# Nanobody design against a DUF1330 domain-containing protein

Target, possibly a single domain of the protein: MSKGYWVVAYRSISDPAKSAAYVKLAVPVVEKAKGRFLTLGGQVVAHEAGVAERTVVIEFDSFELAVATHDSEDYQKALTVLGDGADRDFRIVEGAD

Starting nanobody: EVQLVESGGGVVQPGRSLRLSCAASGFITFILISSWVRQAPGKGLEWIGDIFGPADISYNPSLKSLVTISRDDSTNTLYLQMNSLRAEDTAIYYCAKLVFGDSEVKELWGKGTLVTVSS

In silico complex, binder last:
Amino acid sequence: MSKGYWVVAYRSISDPAKSAAYVKLAVPVVEKAKGRFLTLGGQVVAHEAGVAERTVVIEFDSFELAVATHDSEDYQKALTVLGDGADRDFRIVEGAD
Amino acid sequence: EVQLVESGGGVVQPGRSLRLSCAASGFITFILISSWVRQAPGKGLEWIGDIFGPADISYNPSLKSLVTISRDDSTNTLYLQMNSLRAEDTAIYYCAKLVFGDSEVKELWGKGTLVTVSS
Repeated sequence: MSKGYWVVAYRSISDPAKSAAYVKLAVPVVEKAKGRFLTLGGQVVAHEAGVAERTVVIEFDSFELAVATHDSEDYQKALTVLGDGADRDFRIVEGAD
Repeated sequence: EVQLVESGGGVVQPGRSLRLSCAASGFITFILISSWVRQAPGKGLEWIGDIFGPADISYNPSLKSLVTISRDDSTNTLYLQMNSLRAEDTAIYYCAKLVFGDSEVKELWGKGTLVTVSS
């Protein structure tokens, strides 16, 4: 069964207070879904069109679970709190295994 | 029960620099965000900046040229370096941490350290 991944590459954070409030709501949702942070606030090196900003990678037990976690009511509430406080390239992708 | 303790405050002359420290009284296994916040007399809280995870630092744009946030991984101590201090920087400076444990996110705050910038 293939894993699922959130790949969240930030382009900018225009409202850090909203971003912090979002994290407070989002992390419990990810943890309840048994998501595993593969990256969290580490160094970023960018090439080509990449941006050397916050990049979060989260592994879920399946692609379907990764999608469902994003679509969950509690995660959507966290997104409302984030609002326009960050500009992100947010991708959910199926793992190779 | 873990508590945050700020230190390094005091009275300093305008134009000088000061480094504040924030240490935890015990072990914290998973820190999501560490932050510096200040409150000037008669004002609300002003966010200074934070570290997301181990190294991802963001600053209040209006303070970015005046402050530097860092940490010592070996002691897990958070620092705030402030340069070219002015009277308007007089405030109580707090550290705060957003931590994860026991299936919940908790917000820890220190008692604050007073910085007075005066001639």

The site has a helical part, from target P16 to E31, and a loop part comprising F37, L40 to Q43 and R54, beside strand residue V56. The starting binder meets the helical part with CDR1, CDR3 and framework W47, and the loops mainly with CDR2. Numbering is sequential along each chain and follows no antibody scheme. All structures and binding effects here are computed, not measured.

1. What G53S with L98Q does to predicted binding is weaken it sharply. Binder G53 sits close to target L40 and G41, and binder L98 rests against target K24. The variant cannot be placed reliably, so crowding at 53 and lost nonpolar contact at 98 are only possible explanations. The starting sequence remains the working design.

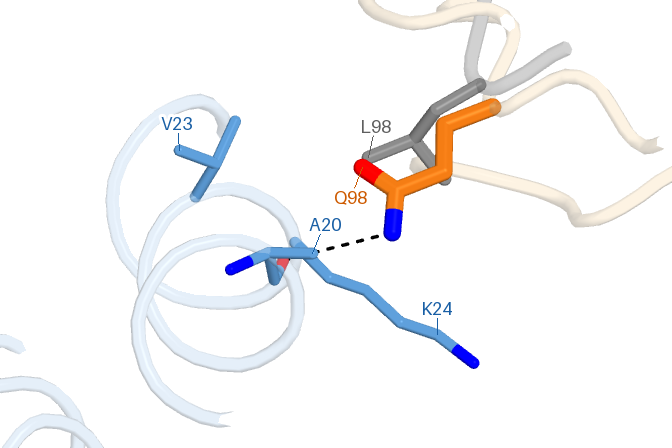
L98Q beside target A20, V23 and K24, with the old side chain gray, the new one orange and target residues blue. These views use one predicted model apiece and draw its polar contacts as dashes; the text goes by what most predictions agree on, which may be fewer bonds.

2. L98I with E107L greatly weakens predicted affinity. Binder I98 trades the leucine's contact with target K24 for a graze of V27, and L107 loses the glutamate's light touch on K24. Binder V105 also leaves K24, and D56 loses its backbone hydrogen bond to target G41. These losses seem to outweigh new packing by binder L32 and W47, and both swaps are dropped.

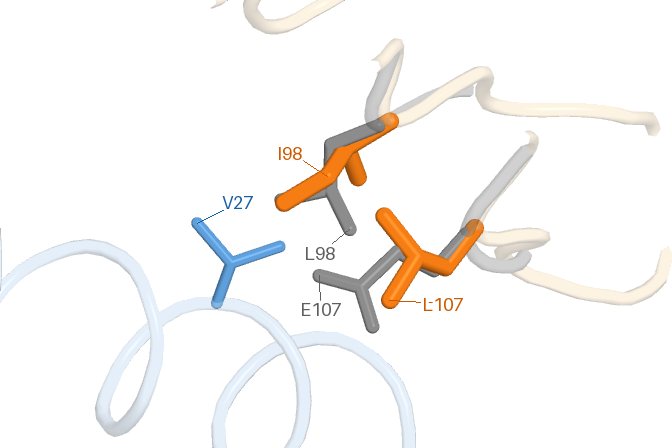
L98I and E107L near target V27, with the old binder overlaid on the new pose.

3. For L32F with F100L, the computed call is better. Binder L32 packs only against target V27, whereas F32 also reaches E31 and F37. Binder L100 gives up most of the old ring's contact with V27 and E31. An aromatic ring may serve better at 32, where it spans helix and loop, though neither swap is tested alone. Both enter the working design.

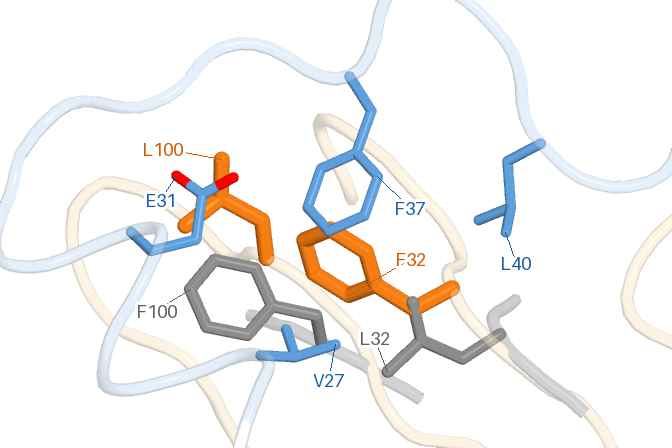
L32F and F100L with target V27, E31, F37 and L40.

4. Once V105P and E107D are made, the modelled interaction is severely undermined. Binder V105 covers target V27, P28 and E31, while proline keeps only P28. The shorter D107 retains the salt bridge to target K24 but no longer packs against it. Charge pairing apparently cannot make up for the thinner packing, and neither swap is kept.

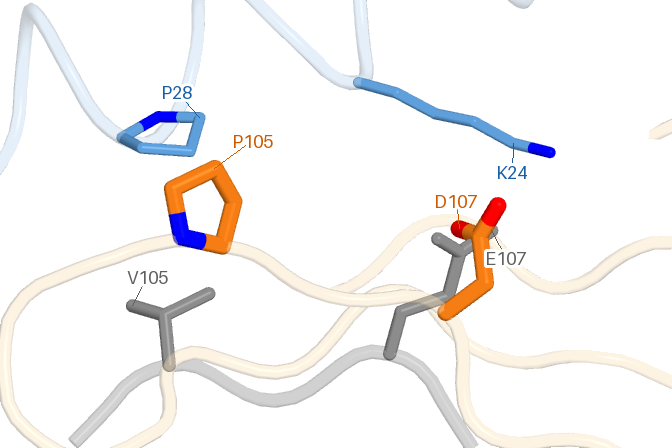
V105P and E107D with target K24 and P28, the old binder overlaid on the new pose.

5. For the binder carrying F32R and E107D, predicted association is disfavored relative to the working design. Binder R32 still lies against target V27 and F37 and adds a salt bridge to E31, while D107 again keeps only its salt bridge to target K24. Binder F30 leaves target L40, and V105 leaves target V27. The added charge pair seems not to repay the lost packing, so the working design stands.

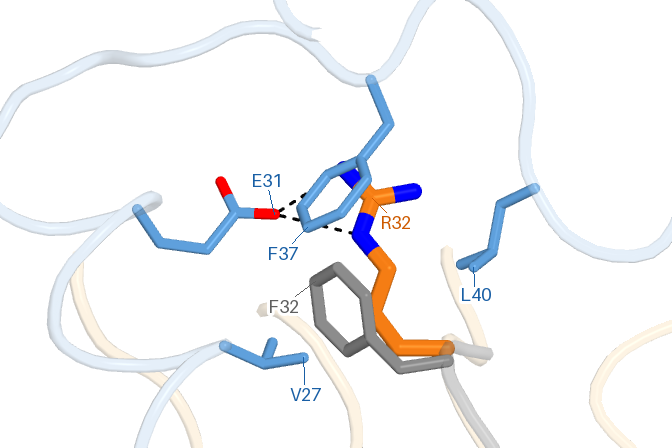
F32R with target V27, E31, F37 and L40.

6. The F52Q and G53H variant shows far poorer predicted binding. Binder F52 nestles against target V23, L40 and R54; the polar glutamine instead hydrogen-bonds to target S19 and R54 and touches A20. Binder H53 makes a backbone hydrogen bond to target R54. The binder shifts, pulling its W47 off target P16. The new polar bonds appear a poor trade for the ring's fit, and the pair is discarded.

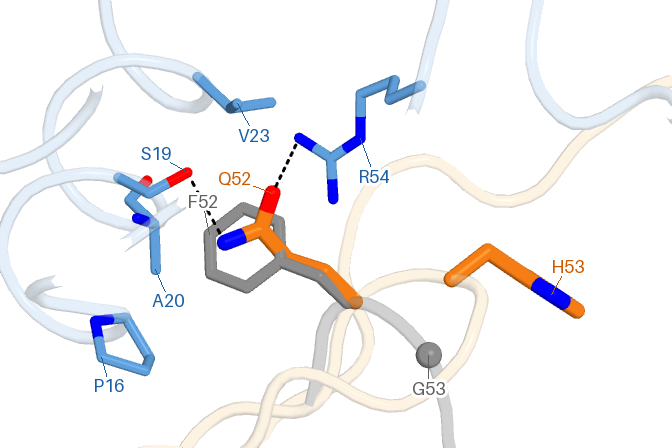
F52Q and G53H with target P16, S19, A20, V23 and R54, the old binder overlaid on the new pose.

7. What A55S with K106M does to modelled binding is weaken it greatly. Binder A55 bonds backbone to backbone with target G41 and lies against G42 and Q43, while binder K106 has no stable contact. No dependable pose emerges for the variant, leaving the cause unexplained. Neither swap carries forward.

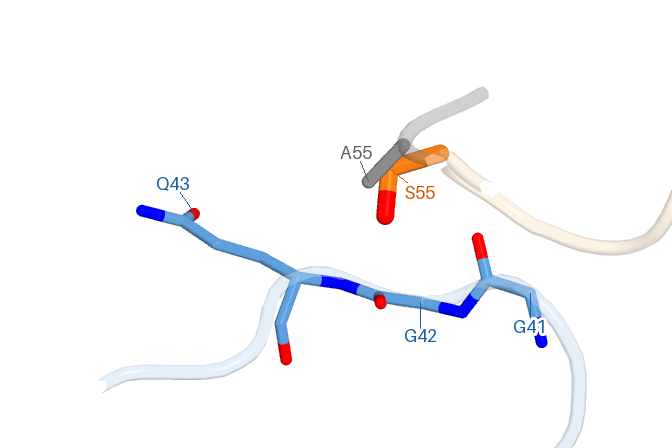
A55S with target G41, G42 and Q43, the variant overlaid on the earlier design's pose.

8. G53E with S58G lowers expected affinity by a wide margin and is dropped. Binder G53 only brushes target G41, whereas E53 forms a backbone hydrogen bond to target R54. Position 58 touches the target lightly either way. The pose shifts much as in round 6, suggesting that a side chain at 53 disturbs how CDR2 sits.

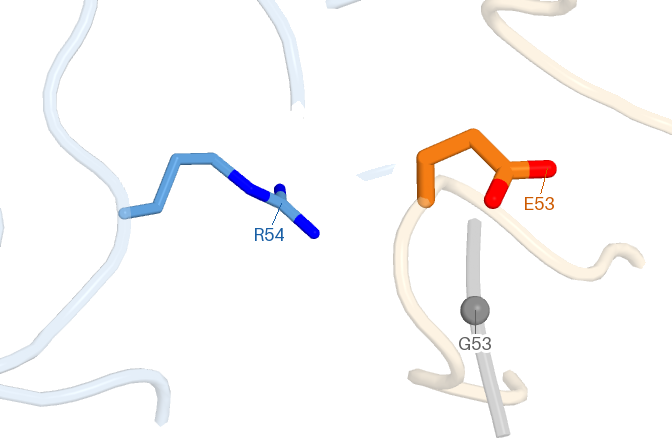
G53E with target R54, the old binder overlaid on the new pose.

9. For F32H with F52P, the predicted call is far worse. Binder H32 holds none of the phenylalanine's contacts with target V27, E31 and F37, and P52 keeps target L40 but loses V23 and R54. The pose moves, plausibly because two hydrophobic anchors go at once. The working design keeps both phenylalanines.

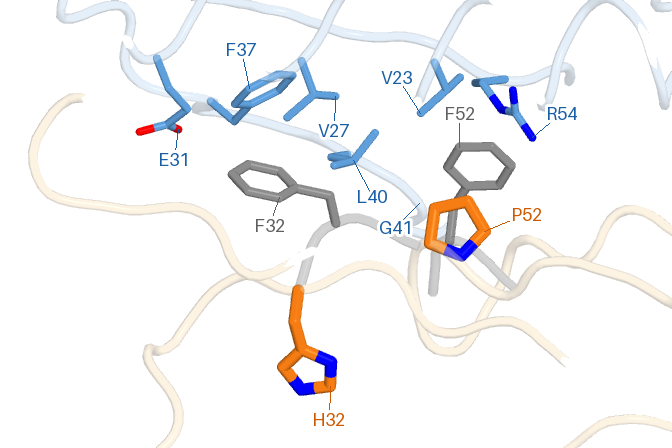
F52P and F32H with target V23, V27, E31, F37, L40, G41 and R54.

10. Once A55R and G101L are made, the computed interaction is strengthened. Binder R55 keeps alanine's backbone bond to target G41 and its contact with G42, though not Q43. Position 101 has no lasting contact before or after. The contacts do not explain the gain, but both swaps join the working design.

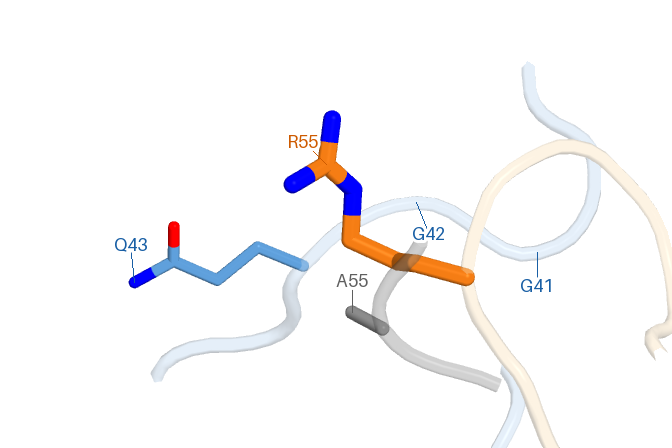
A55R with target G41, G42 and Q43.

11. For the binder carrying F30I and L98F, predicted association is about on par with the working design. Binder F98 extends the leucine's contact with target V27 to K24 and P28, while the smaller I30 loosens contact with target L40. Binder F32 picks up L40, but W47 leaves target A17 and A20. Gains and losses may cancel, and the pair is not adopted.

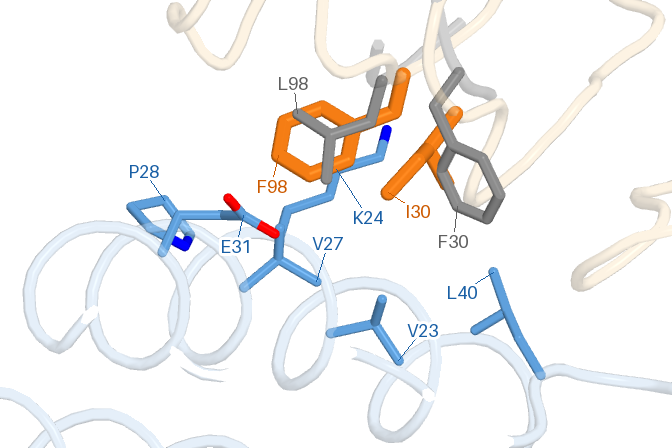
L98F and F30I with target V23, K24, V27, P28, E31 and L40.

12. The R55L and L100Y variant shows essentially unchanged predicted binding. Binder L55 preserves the bond to target G41, as a backbone interaction can with different side chains, and adds contact with Q43. Binder Y100 presses on target E31, which leucine only skims. The extra contact brings no evident benefit, so the working design stays.

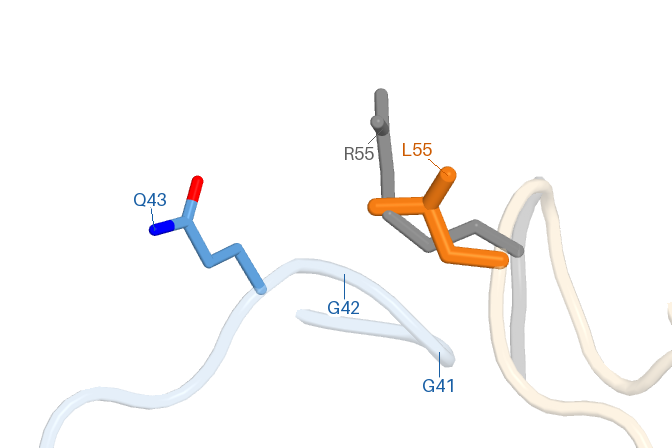
R55L with target G41, G42 and Q43.

13. What P54R with L98F does to predicted binding is weaken it sharply. Binder R54 replaces proline's packing against target G41 with a backbone-to-backbone bond to L40, and binder F98 moves from target V27 to K24. Binder F32, W47 and R55 lose target E31, A20 and G42 respectively, which may account for the decline. The pair is set aside.

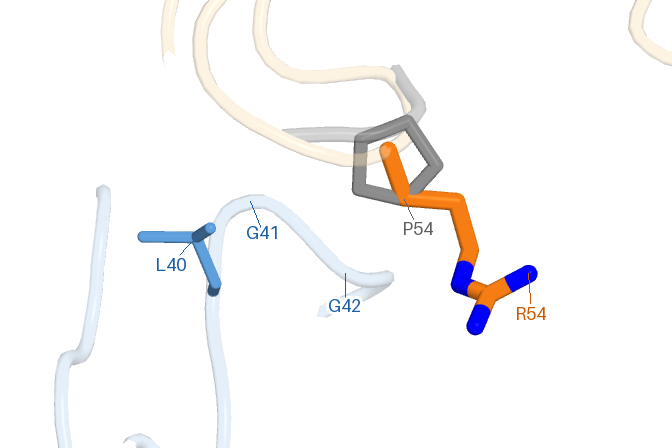
P54R with target L40, G41 and G42.

14. F30I with P54R improves predicted affinity, and both are carried forward. Binder R54 again exchanges packing on target G41 for the backbone bond to L40. As binder I30 eases off L40, F32 takes it up, and I33 gains target A20. Each swap fares less well when paired with L98F in rounds 11 and 13, so the combination seems to matter.

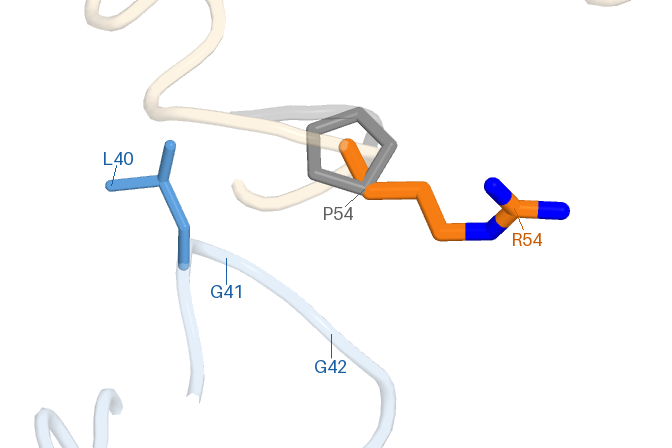
P54R beside target L40, G41 and G42.

15. For V105P with E107D on this newer working design, the computed call is again far worse. The swaps alter the binder residues holding target V27, P28, E31 and K24, and this time the model yields no trustworthy pose. Lost packing, as in round 4, is a plausible cause. Both are rejected.

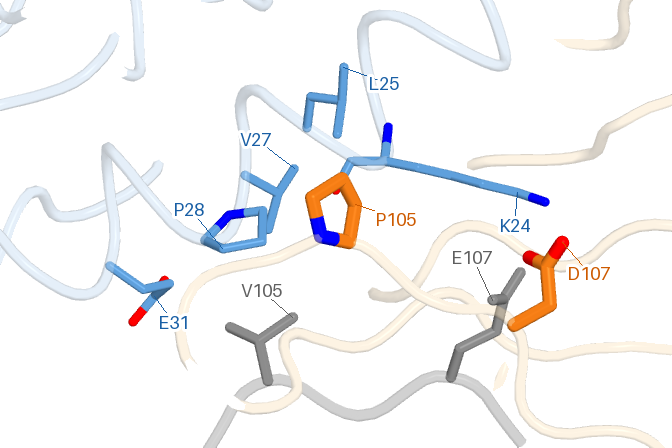
V105P and E107D with target K24, L25, V27, P28 and E31, the variant overlaid on the earlier design's pose.

16. Once F52I and L98F are made, the predicted interaction is undermined. Binder I52 keeps target L40 and R54 but loses the ring's reach to V23, G41 and V56. Binder F98 adds target K24 and P28, while I33 and W47 both leave target A20. Hydrophobic character alone may not suffice at 52, though L98F could share the blame. Neither is kept.

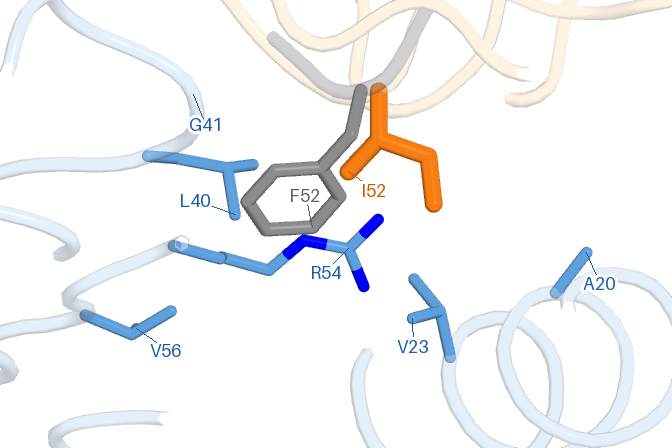
F52I with target A20, V23, L40, G41, R54 and V56.

The best design is that of round 14, carrying F30I, L32F, P54R, A55R, F100L and G101L. It is predicted to bind far better than the start, with a confidently modelled interface.

Final sequence: EVQLVESGGGVVQPGRSLRLSCAASGFITIIFISSWVRQAPGKGLEWIGDIFGRRDISYNPSLKSLVTISRDDSTNTLYLQMNSLRAEDTAIYYCAKLVLLDSEVKELWGKGTLVTVSS

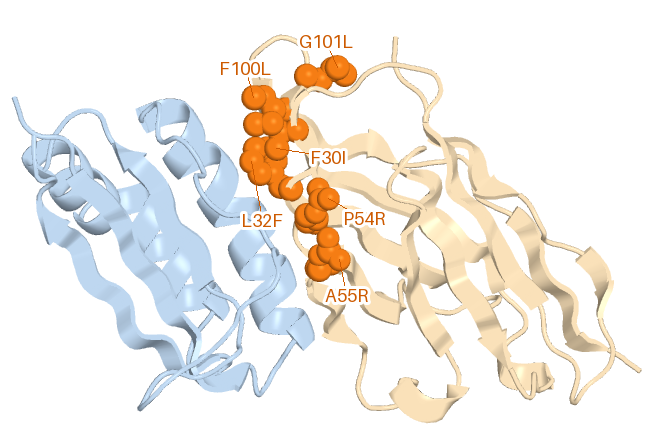
The final complex, with the target pale blue, the binder pale orange and side chains that differ from the start as orange spheres.

The predictions favor two aromatic anchors on the binder: F32 across target V27, E31, F37 and L40, and F52 among target V23, L40, G41, R54 and V56. They also favor backbone pairing of binder residues 54 to 56 with target L40 and G41, plus an acidic D56 opposite target R54. Arginine and leucine do about equally well at 55. Along the helix, the favored binder has nonpolar I33, W47, L98 and V105, with E107 long enough to both pack against and charge-pair with target K24.

The predictions argue against replacing binder G53, giving up phenylalanine at 32 or 52, or combining V105P with E107D, and no variant replacing L98 comes out ahead. Every round changes two residues, so these single-position preferences remain inferences.